Designing a nanobody against an Aeromonadaceae heat-shock protein

The site on this heat-shock protein poses a mixed chemical problem. Its strands present hydrophobic and aromatic side chains, while the neighbouring loops offer aspartates, prolines and backbone groups. A binder has to cover the greasy parts without leaving polar groups buried and unpartnered.

Target sequence: MKKSFAVLLTVLLAGCSAGEQQDSMSAGTEVMTVTVGPQQADCVGVGPMKCLVVDGQLFYDRISGFEFEPGYQQTLQIERRQRFTPDNAPADASLYQYRLLQVLGKQKVMP

Starting nanobody: QVQLVESGGGVVQPGRSLRLSCAASGSSFSIELMGWYRQAPGKQRELVASITSSSGRTNYADSVKGRFTISRDNSKNTMYLQMNSLKPEDTAVYYCYARVVGSSSSGLRPDFHYWGQGTQVTVSS

A model of the two together, with the target as the first chain:
């Protein structure tokens, strides 16, 4: 006798209008995916320093919450926030700051 | 890539003036800010003056306010530091500095920092 599958239609989200704030935070804040290389490079900021290599370029800024590991390429989701406009920045300050949201991947790289 | 070449350093007596120049070349990036730093023997490098490209807003160290004037000639990619009423404590190597903010397809806005090789300023009797 007949097979009856009750297809339970998925529960729709119960109309939670938890305040939409995306419109008000578009300026100066952006989320992106980047790749950090397995080695740091020598660079010169105010004095000699080590830089991350991010997307194949020297990257003078820090990524807050990220710990560099020699020998590993890491794929990160990060947030960029604008700290200063060109007109109000201190001379030796970066205009942007970055923080780690999530490590998406980590791969050991042979030298 | 930006290359910076300083000129105008020398030896002068206290109370005299010097004018430093910094020529920027080889840049396909917009220079967002230029400035002068100095380093005396045994001291850390310190900001002297800076100027933004967009508005020409200036910033000065307290020790040089009223004596030094920074300016920029955008048509020549050249920055100047007019140093008046020089004092022995102004003796240092003066470095030209430029900040360039780049972009990438991932959305990075990397800050690039370029330095000149420095020019010596000596103020002594």
């Amino acid at each position: 006798m007949k097979k009856s599958f009750a297809v339970l239609l998925t529960v729709l989200l119960a109309g939670c209008s938890a305040g939409e704030q995306q419109d008000s935070m578009s300026a100066g804040t952006e989320v992106m995916t980047v790749t950090v290389g397995p080695q740091q490079a020598d660079c010169v900021g105010v004095g000699p320093m080590k830089c991350l290599v991010v997307d194949g370029q020297l990257f003078y800024d820090r990524i807050s919450g990220f710990e560099f590991e020699p020998g590993y390429q890491q794929t990160l989701q990060i947030e960029r926030r604008q700290r200063f406009t060109p007109d109000n920045a201190p001379a030796d300050a970066s205009l942007y700051q970055y923080r780690l949201l999530q490590v998406l991947g980590k791969q050991k790289v042979m030298p | 890539q930006v290359q910076l070449v300083e000129s105008g350093g020398g030896v002068v007596q206290p109370g005299r003036s010097l004018r430093l120049s910094c020529a920027a070349s080889g840049s396909s990036f917009s220079i967002e800010l230029m400035g002068w730093y100095r380093q005396a023997p045994g001291k850390q490098r310190e900001l002297v003056a800076s100027i933004t490209s967009s508005s020409g807003r200036t910033n000065y160290a307290d020790s040089v306010k009223g004596r030094f004037t920074i300016s920029r000639d955008n048509s020549k990619n050249t920055m100047y530091l007019q140093m008046n009423s020089l004092k022995p404590e102004d003796t240092a190597v003066y470095y030209c500095y430029a900040r360039v903010v780049g972009s990438s397809s991932s959305g990075l806005r990397p800050d690039f920092h370029y330095w000149g090789q420095g020019t010596q300023v000596t103020v002594s009797s």

Numbering runs sequentially along each chain and follows no antibody scheme. Nothing is measured in a laboratory: structures and outcomes alike come from a prediction model. Every replacement is in the binder, and each mutant is built from and compared with the best design so far, called the incumbent.

1. R99, in the binder's CDR3, hydrogen-bonds to the backbone of target P90, A91 and A93. Is the R99K mutant predicted to bind better, worse or the same? Result: Better, so it becomes the incumbent. K99 keeps only the bond to A93, but binder R57 gains a bond to the target's A89 backbone, and binder R109 to target Y96. The benefit may come from these adjustments elsewhere.

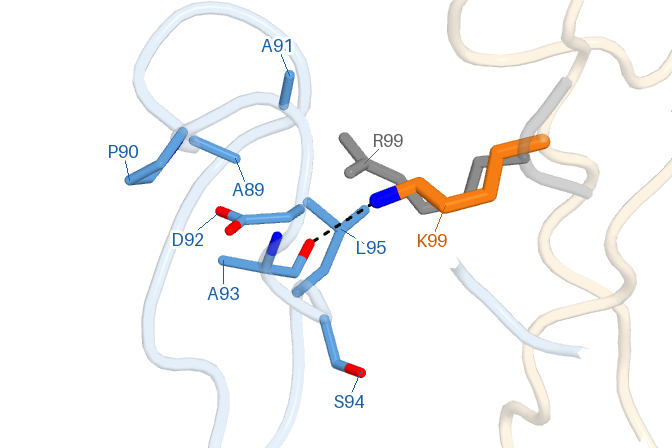
R99K beside target P90, A91 and A93, with the old side chain gray, the new one orange and target residues blue. Each close-up shows one of several predicted models, with close polar atoms joined by dashes; only those that persist from model to model count as bonds in the text.

2. Binder T52, in CDR2, hydrogen-bonds to target D87; in CDR3, K99 bonds to the target's A93 backbone and H113 touches target G45 and Y60. Is T52Y/K99R/H113D expected to bind more tightly than the incumbent? Result: No, about as tightly, and the incumbent stays. The pose shifts, with Y52 against target P86 and L95, R99 bonded to target S94, and D113 near target D61. New packing may offset that charge repulsion and the lost bonds to D87.

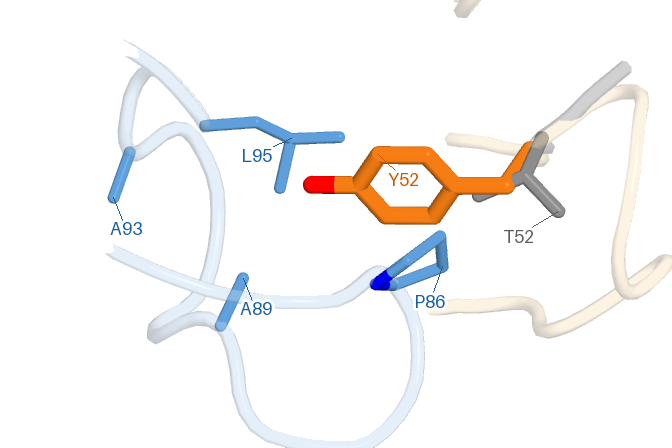
T52Y near target P86 and L95, with the old binder laid onto the new pose.

3. R109 in CDR3 lies against target R80 and Y96, hydrogen-bonds to Y96, and bonds through its backbone to target Y98. Does R109V improve predicted binding? Result: No, it makes it far worse. The model cannot place the mutant reliably. A short, branched valine probably cannot reproduce arginine's reach along Y96.

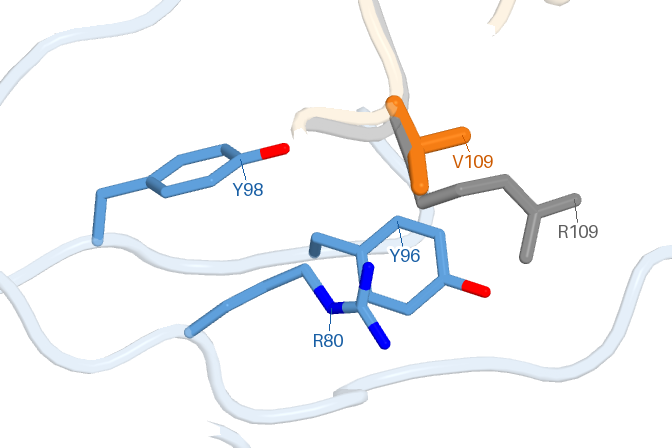
R109V with target R80, Y96 and Y98.

4. R57 in CDR2 bonds to the backbone of target D87 and A89, K99 to that of target A93, and the backbone of CDR3's G107 to target R80. What is the net effect of R57Y/K99L/G107K on computed binding? Result: A large net loss. No dependable pose emerges. Losing the side chains that bond to the target loop may contribute, but the replacements cannot be judged separately.

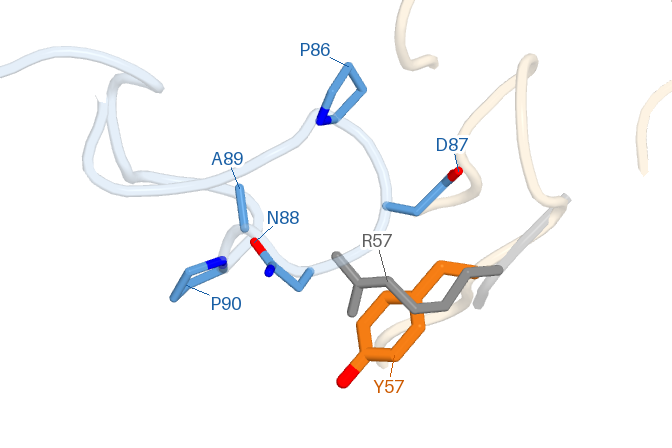
R57Y near target D87, N88 and A89, with the mutant laid onto the earlier design's pose.

5. N59 in CDR2 only grazes target A91, while binder G107 and R109 meet target R80, and R109 also engages target Y96 and Y98. What verdict would you give N59F/G107W/R109V? Result: Unfavourable; predicted binding falls steeply. The binder's placement becomes uncertain. R109V, already damaging alone, could be explanation enough.

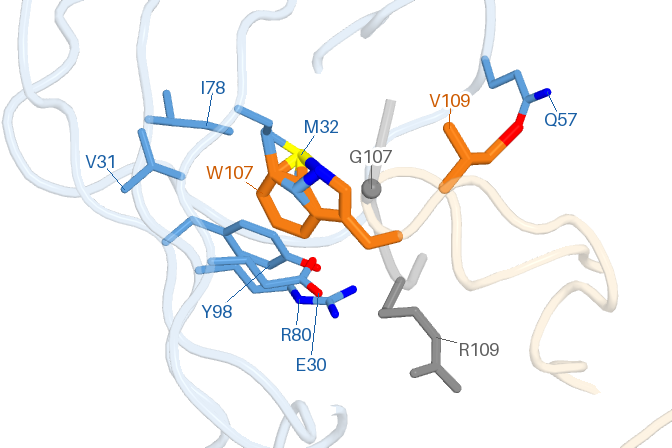
G107W and R109V near target M32, R80 and Y98.

6. S106 in CDR3 hydrogen-bonds to target D55. What does S106Y do to predicted affinity? Result: Reduces it greatly. The ring may be hard to accommodate in this incumbent, though there is no trustworthy pose to show why.

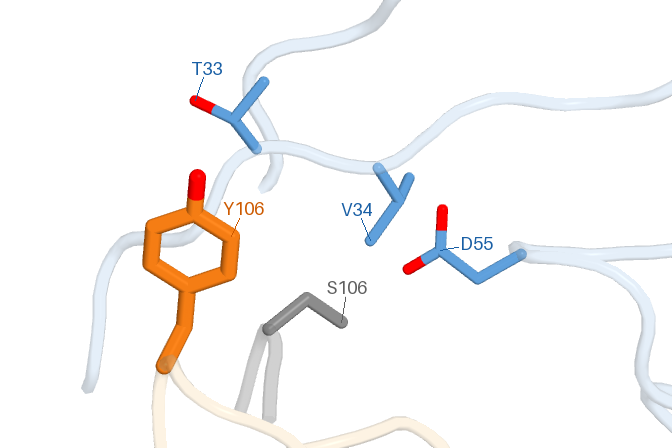
S106Y with target T33, V34 and D55.

7. Binder G107 has no side chain and bonds to target R80 through its backbone. Is G107K alone predicted to bind better, worse or the same? Result: Far worse. The model settles on no clear arrangement. Glycine's flexibility may matter with the rest of the binder as it now stands.

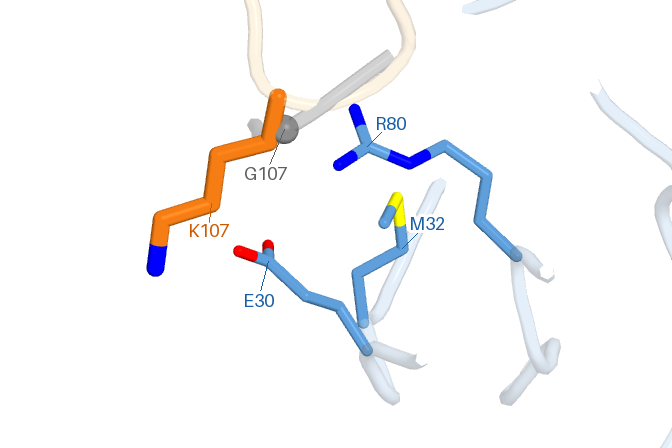
G107K with target E30, M32 and R80.

8. Binder T52 bonds to target D87 and G107 to target R80, while CDR3's D111 bonds to target S94 but sits near the likewise negative target D61. Is T52I/G107K/D111H expected to bind more tightly than the incumbent? Result: Yes, more tightly, and all three replacements carry forward. I52 rests on target P86 and D87, and K107 lies against target M32 while keeping its backbone bond. H111 retains the S94 bond, contacts target L95 and Y96, and bonds to the L95 backbone. Charge relief and added packing plausibly help. Since G107K alone is harmful, its effect evidently depends on its companions.

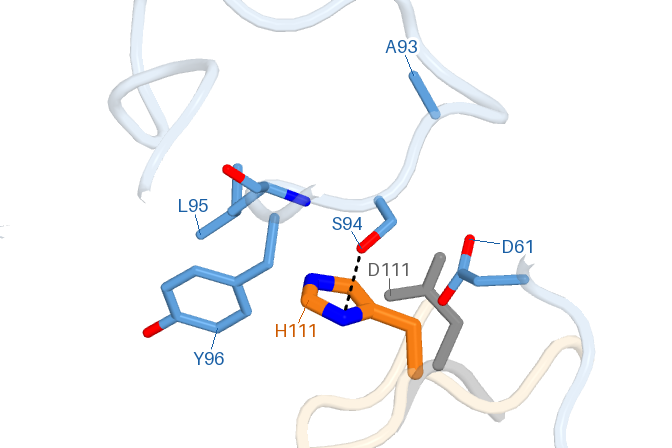
D111H with target D61, S94, L95 and Y96.

9. S50 in CDR2 makes no lasting contact with the target. Does S50R improve modelled binding? Result: No, it makes it much worse. R50 reaches target A91, but binder L33 loses its contact there, and binder K99 loses its bond to the target's P90 backbone. Arginine seems to crowd its neighbours, at a cost that a new salt bridge from binder K107 to target E30 does not repay.

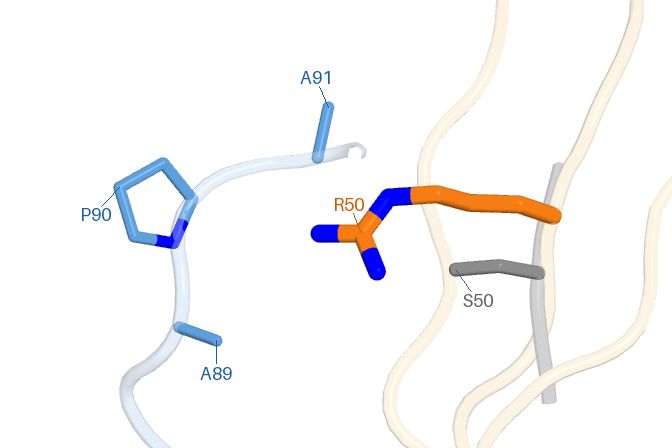
S50R with target A89, P90 and A91.

10. Binder I52 touches target P86 and D87. In CDR3, L108 nestles among target M32, V54, F59 and Y98, and P110 also meets F59. What is the net effect of I52M/L108F/P110V on predicted binding? Result: A large net loss. No reliable complex is found. Phenylalanine may fit the hydrophobic patch poorly, or the loop may need proline's rigidity, but neither idea is tested alone.

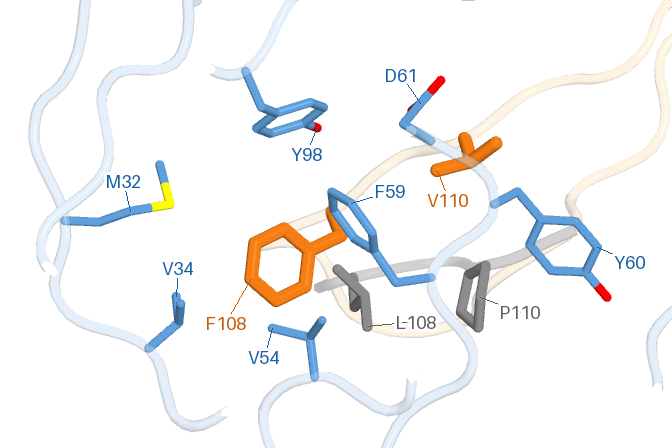
L108F and P110V with target M32, V54, F59 and Y98.

11. Binder H111 lies along target S94, L95 and Y96, bonding to S94 and the L95 backbone. What verdict would you give H111N? Result: Unfavourable; computed binding drops sharply. N111 keeps only the interactions with S94. Asparagine is uncharged, so histidine's value apparently goes beyond avoiding repulsion to include its ring packing and its bond to L95.

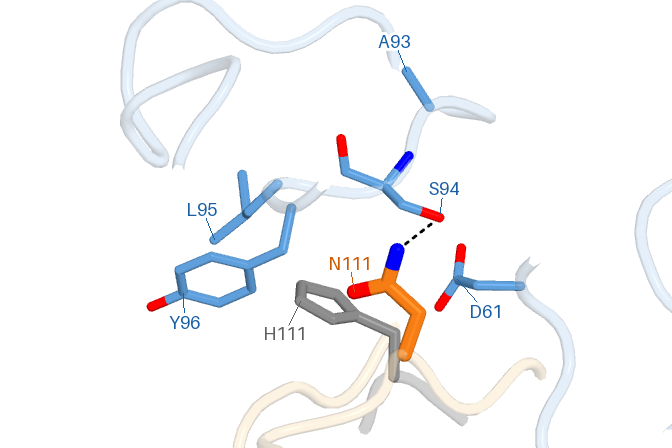
H111N with target S94, L95 and Y96.

12. In the present incumbent, S106 merely brushes target R80 and has no bond to target D55. What does S106Y do to predicted affinity here? Result: Raises it, and the mutant becomes the incumbent. Y106 leans on D55 and hydrogen-bonds to it. The same replacement is very harmful in mutant 6, so T52I/G107K/D111H presumably positions the loop to suit tyrosine.

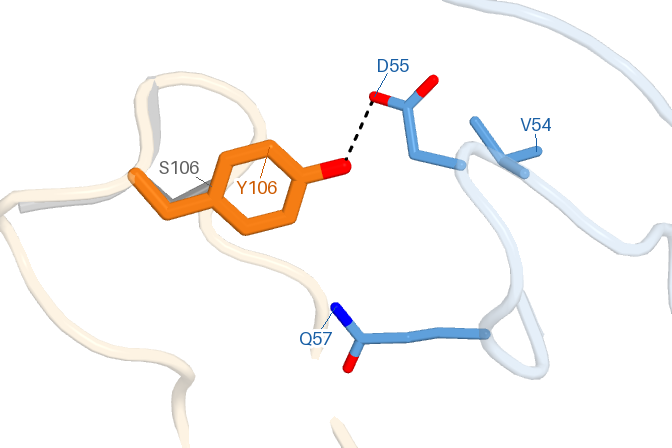
S106Y with target V54, D55 and Q57.

13. Binder R109 contacts target Y96 and the similarly charged R80, P110 rests on target F59, and H113 touches target Y60 and D92. Is R109K/P110G/H113R predicted to bind better, worse or the same? Result: Far worse. Its position on the target is unresolved. Glycine may loosen the loop and forfeit the F59 contact, although either other replacement could be responsible.

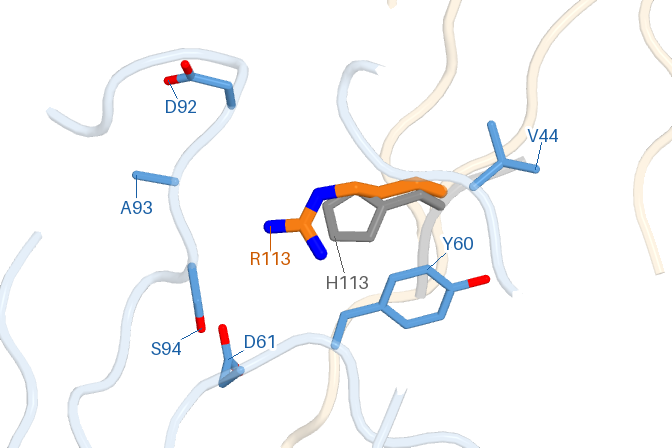
H113R with target Y60, D61 and D92.

14. Binder Y106 bonds to target D55, H111 covers target S94 through Y96, and CDR3's F112 skims target Q57, L58 and Y60. Is Y106F/H111N/F112L expected to bind more tightly than the incumbent? Result: No, far less tightly. The model offers no convincing pose. H111N is already costly alone, and removing the tyrosine hydroxyl may add to the damage.

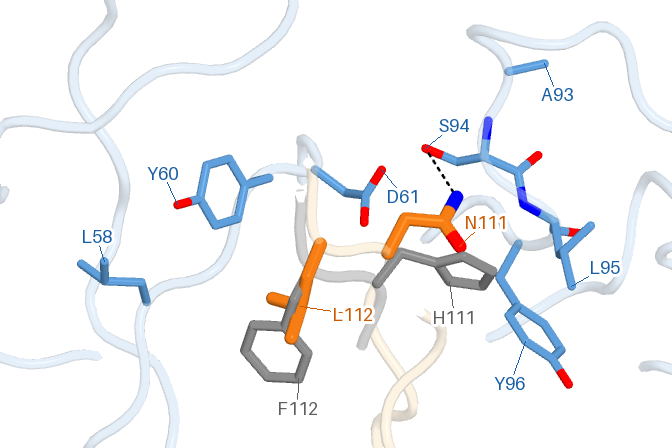
H111N and F112L with target L58, Y60, S94, L95 and Y96.

15. Binder K99 bonds to the backbone of target P90, A91 and A93, Y106 holds target D55, and L108 occupies the hydrophobic patch. Does K99R/Y106W/L108Q improve predicted binding? Result: No, it makes it far worse. The mutant cannot be placed with confidence. A polar glutamine among greasy side chains is a plausible cause, though not an isolated one.

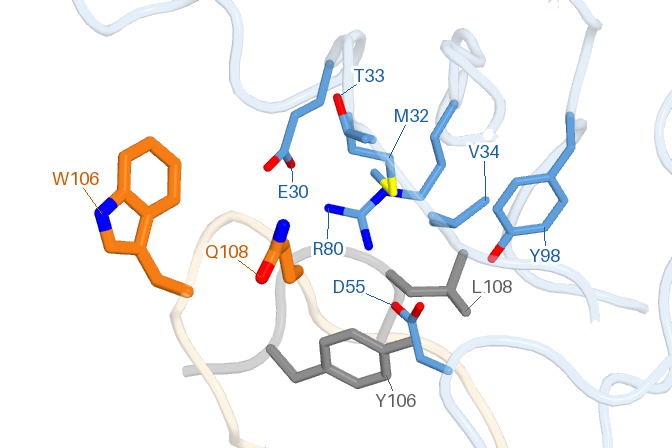
L108Q and Y106W with target M32, V34, D55 and Y98.

16. In CDR2, I52 contacts target P86 and S54 grazes it, while CDR3's L108 sits against target M32, V54, F59 and Y98. What is the net effect of I52L/S54L/L108M on modelled binding? Result: A large net loss. L52 meets target D87 instead, L54 only brushes it, and M108 extends its contacts to target V34 and I78. However, binder Y106 loses its hold on target D55, which may outweigh the wider packing.

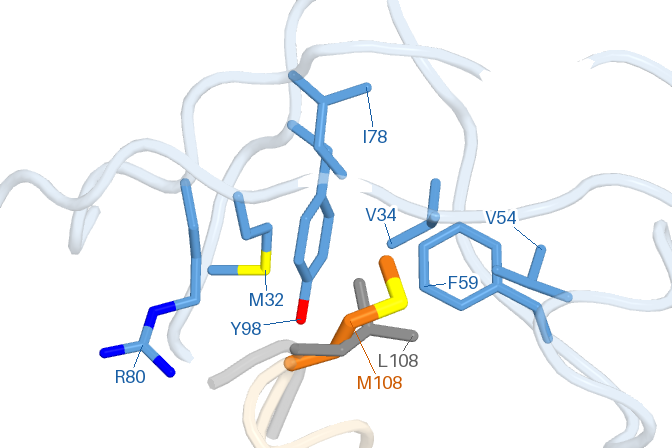
L108M with target M32, V34, V54, F59, I78 and Y98.

17. Binder H111 still lies against target S94, L95 and Y96, with bonds to S94 and the L95 backbone. What verdict would you give H111D, which restores the starting residue? Result: Unfavourable; predicted binding goes far down. No credible pose remains. Aspartate probably gives up the ring's packing and revives the repulsion from target D61.

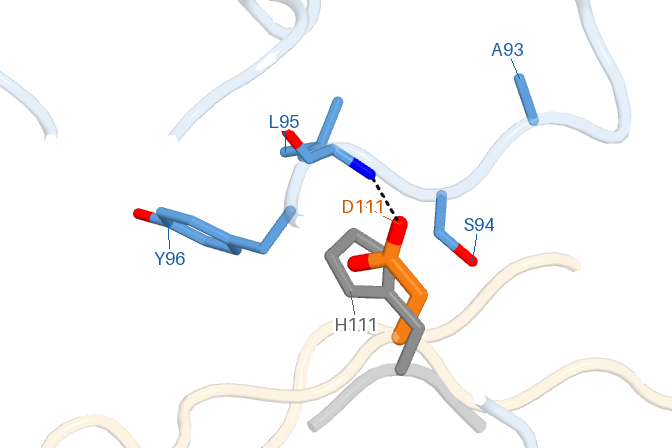
H111D with target A93, S94, L95 and Y96.

The best design overall is mutant 12, which carries T52I/R99K/S106Y/G107K/D111H. Its interface is modelled with confidence, and it is predicted to bind far better than the starting nanobody.

Final sequence: QVQLVESGGGVVQPGRSLRLSCAASGSSFSIELMGWYRQAPGKQRELVASIISSSGRTNYADSVKGRFTISRDNSKNTMYLQMNSLKPEDTAVYYCYAKVVGSSSYKLRPHFHYWGQGTQVTVSS

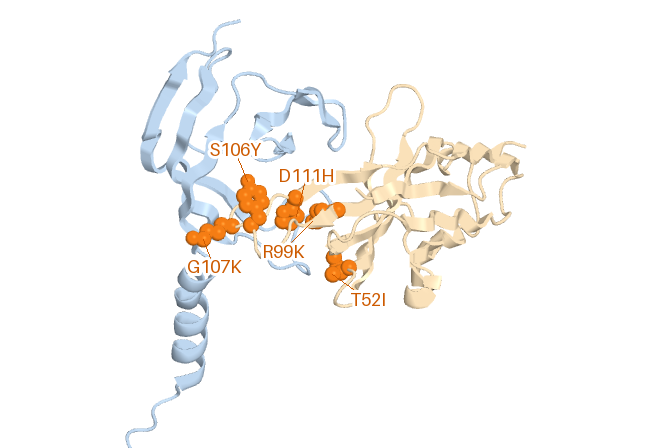
The whole final complex, with the target pale blue, the binder pale orange and side chains that differ from the start as orange spheres.

The predictions favour an interface carried mainly by the binder's CDR3. Single replacements support lysine at 99, facing the backbone of the target's P90 to A93 loop; arginine at 109, along target Y96; and histidine at 111, over target S94 through Y96. Tyrosine at 106 is favoured for reaching target D55, but only once T52I/G107K/D111H is present.

The best design also sets L108 and P110 on the hydrophobic patch around target F59, K107 on target M32, and I52 on target P86, though support for these comes only from combined replacements. Binder S55 and R57 meet target D87, and framework W115 lies along target V44 through V46.

The predictions disfavour aspartate or asparagine at binder position 111, valine at 109, and a bulky arginine at 50. Every combination that alters L108 or P110 also fares badly. At 106 and 107, they favour judging a side chain together with the rest of the binder, because a replacement that is harmful in one setting can belong to the best design in another.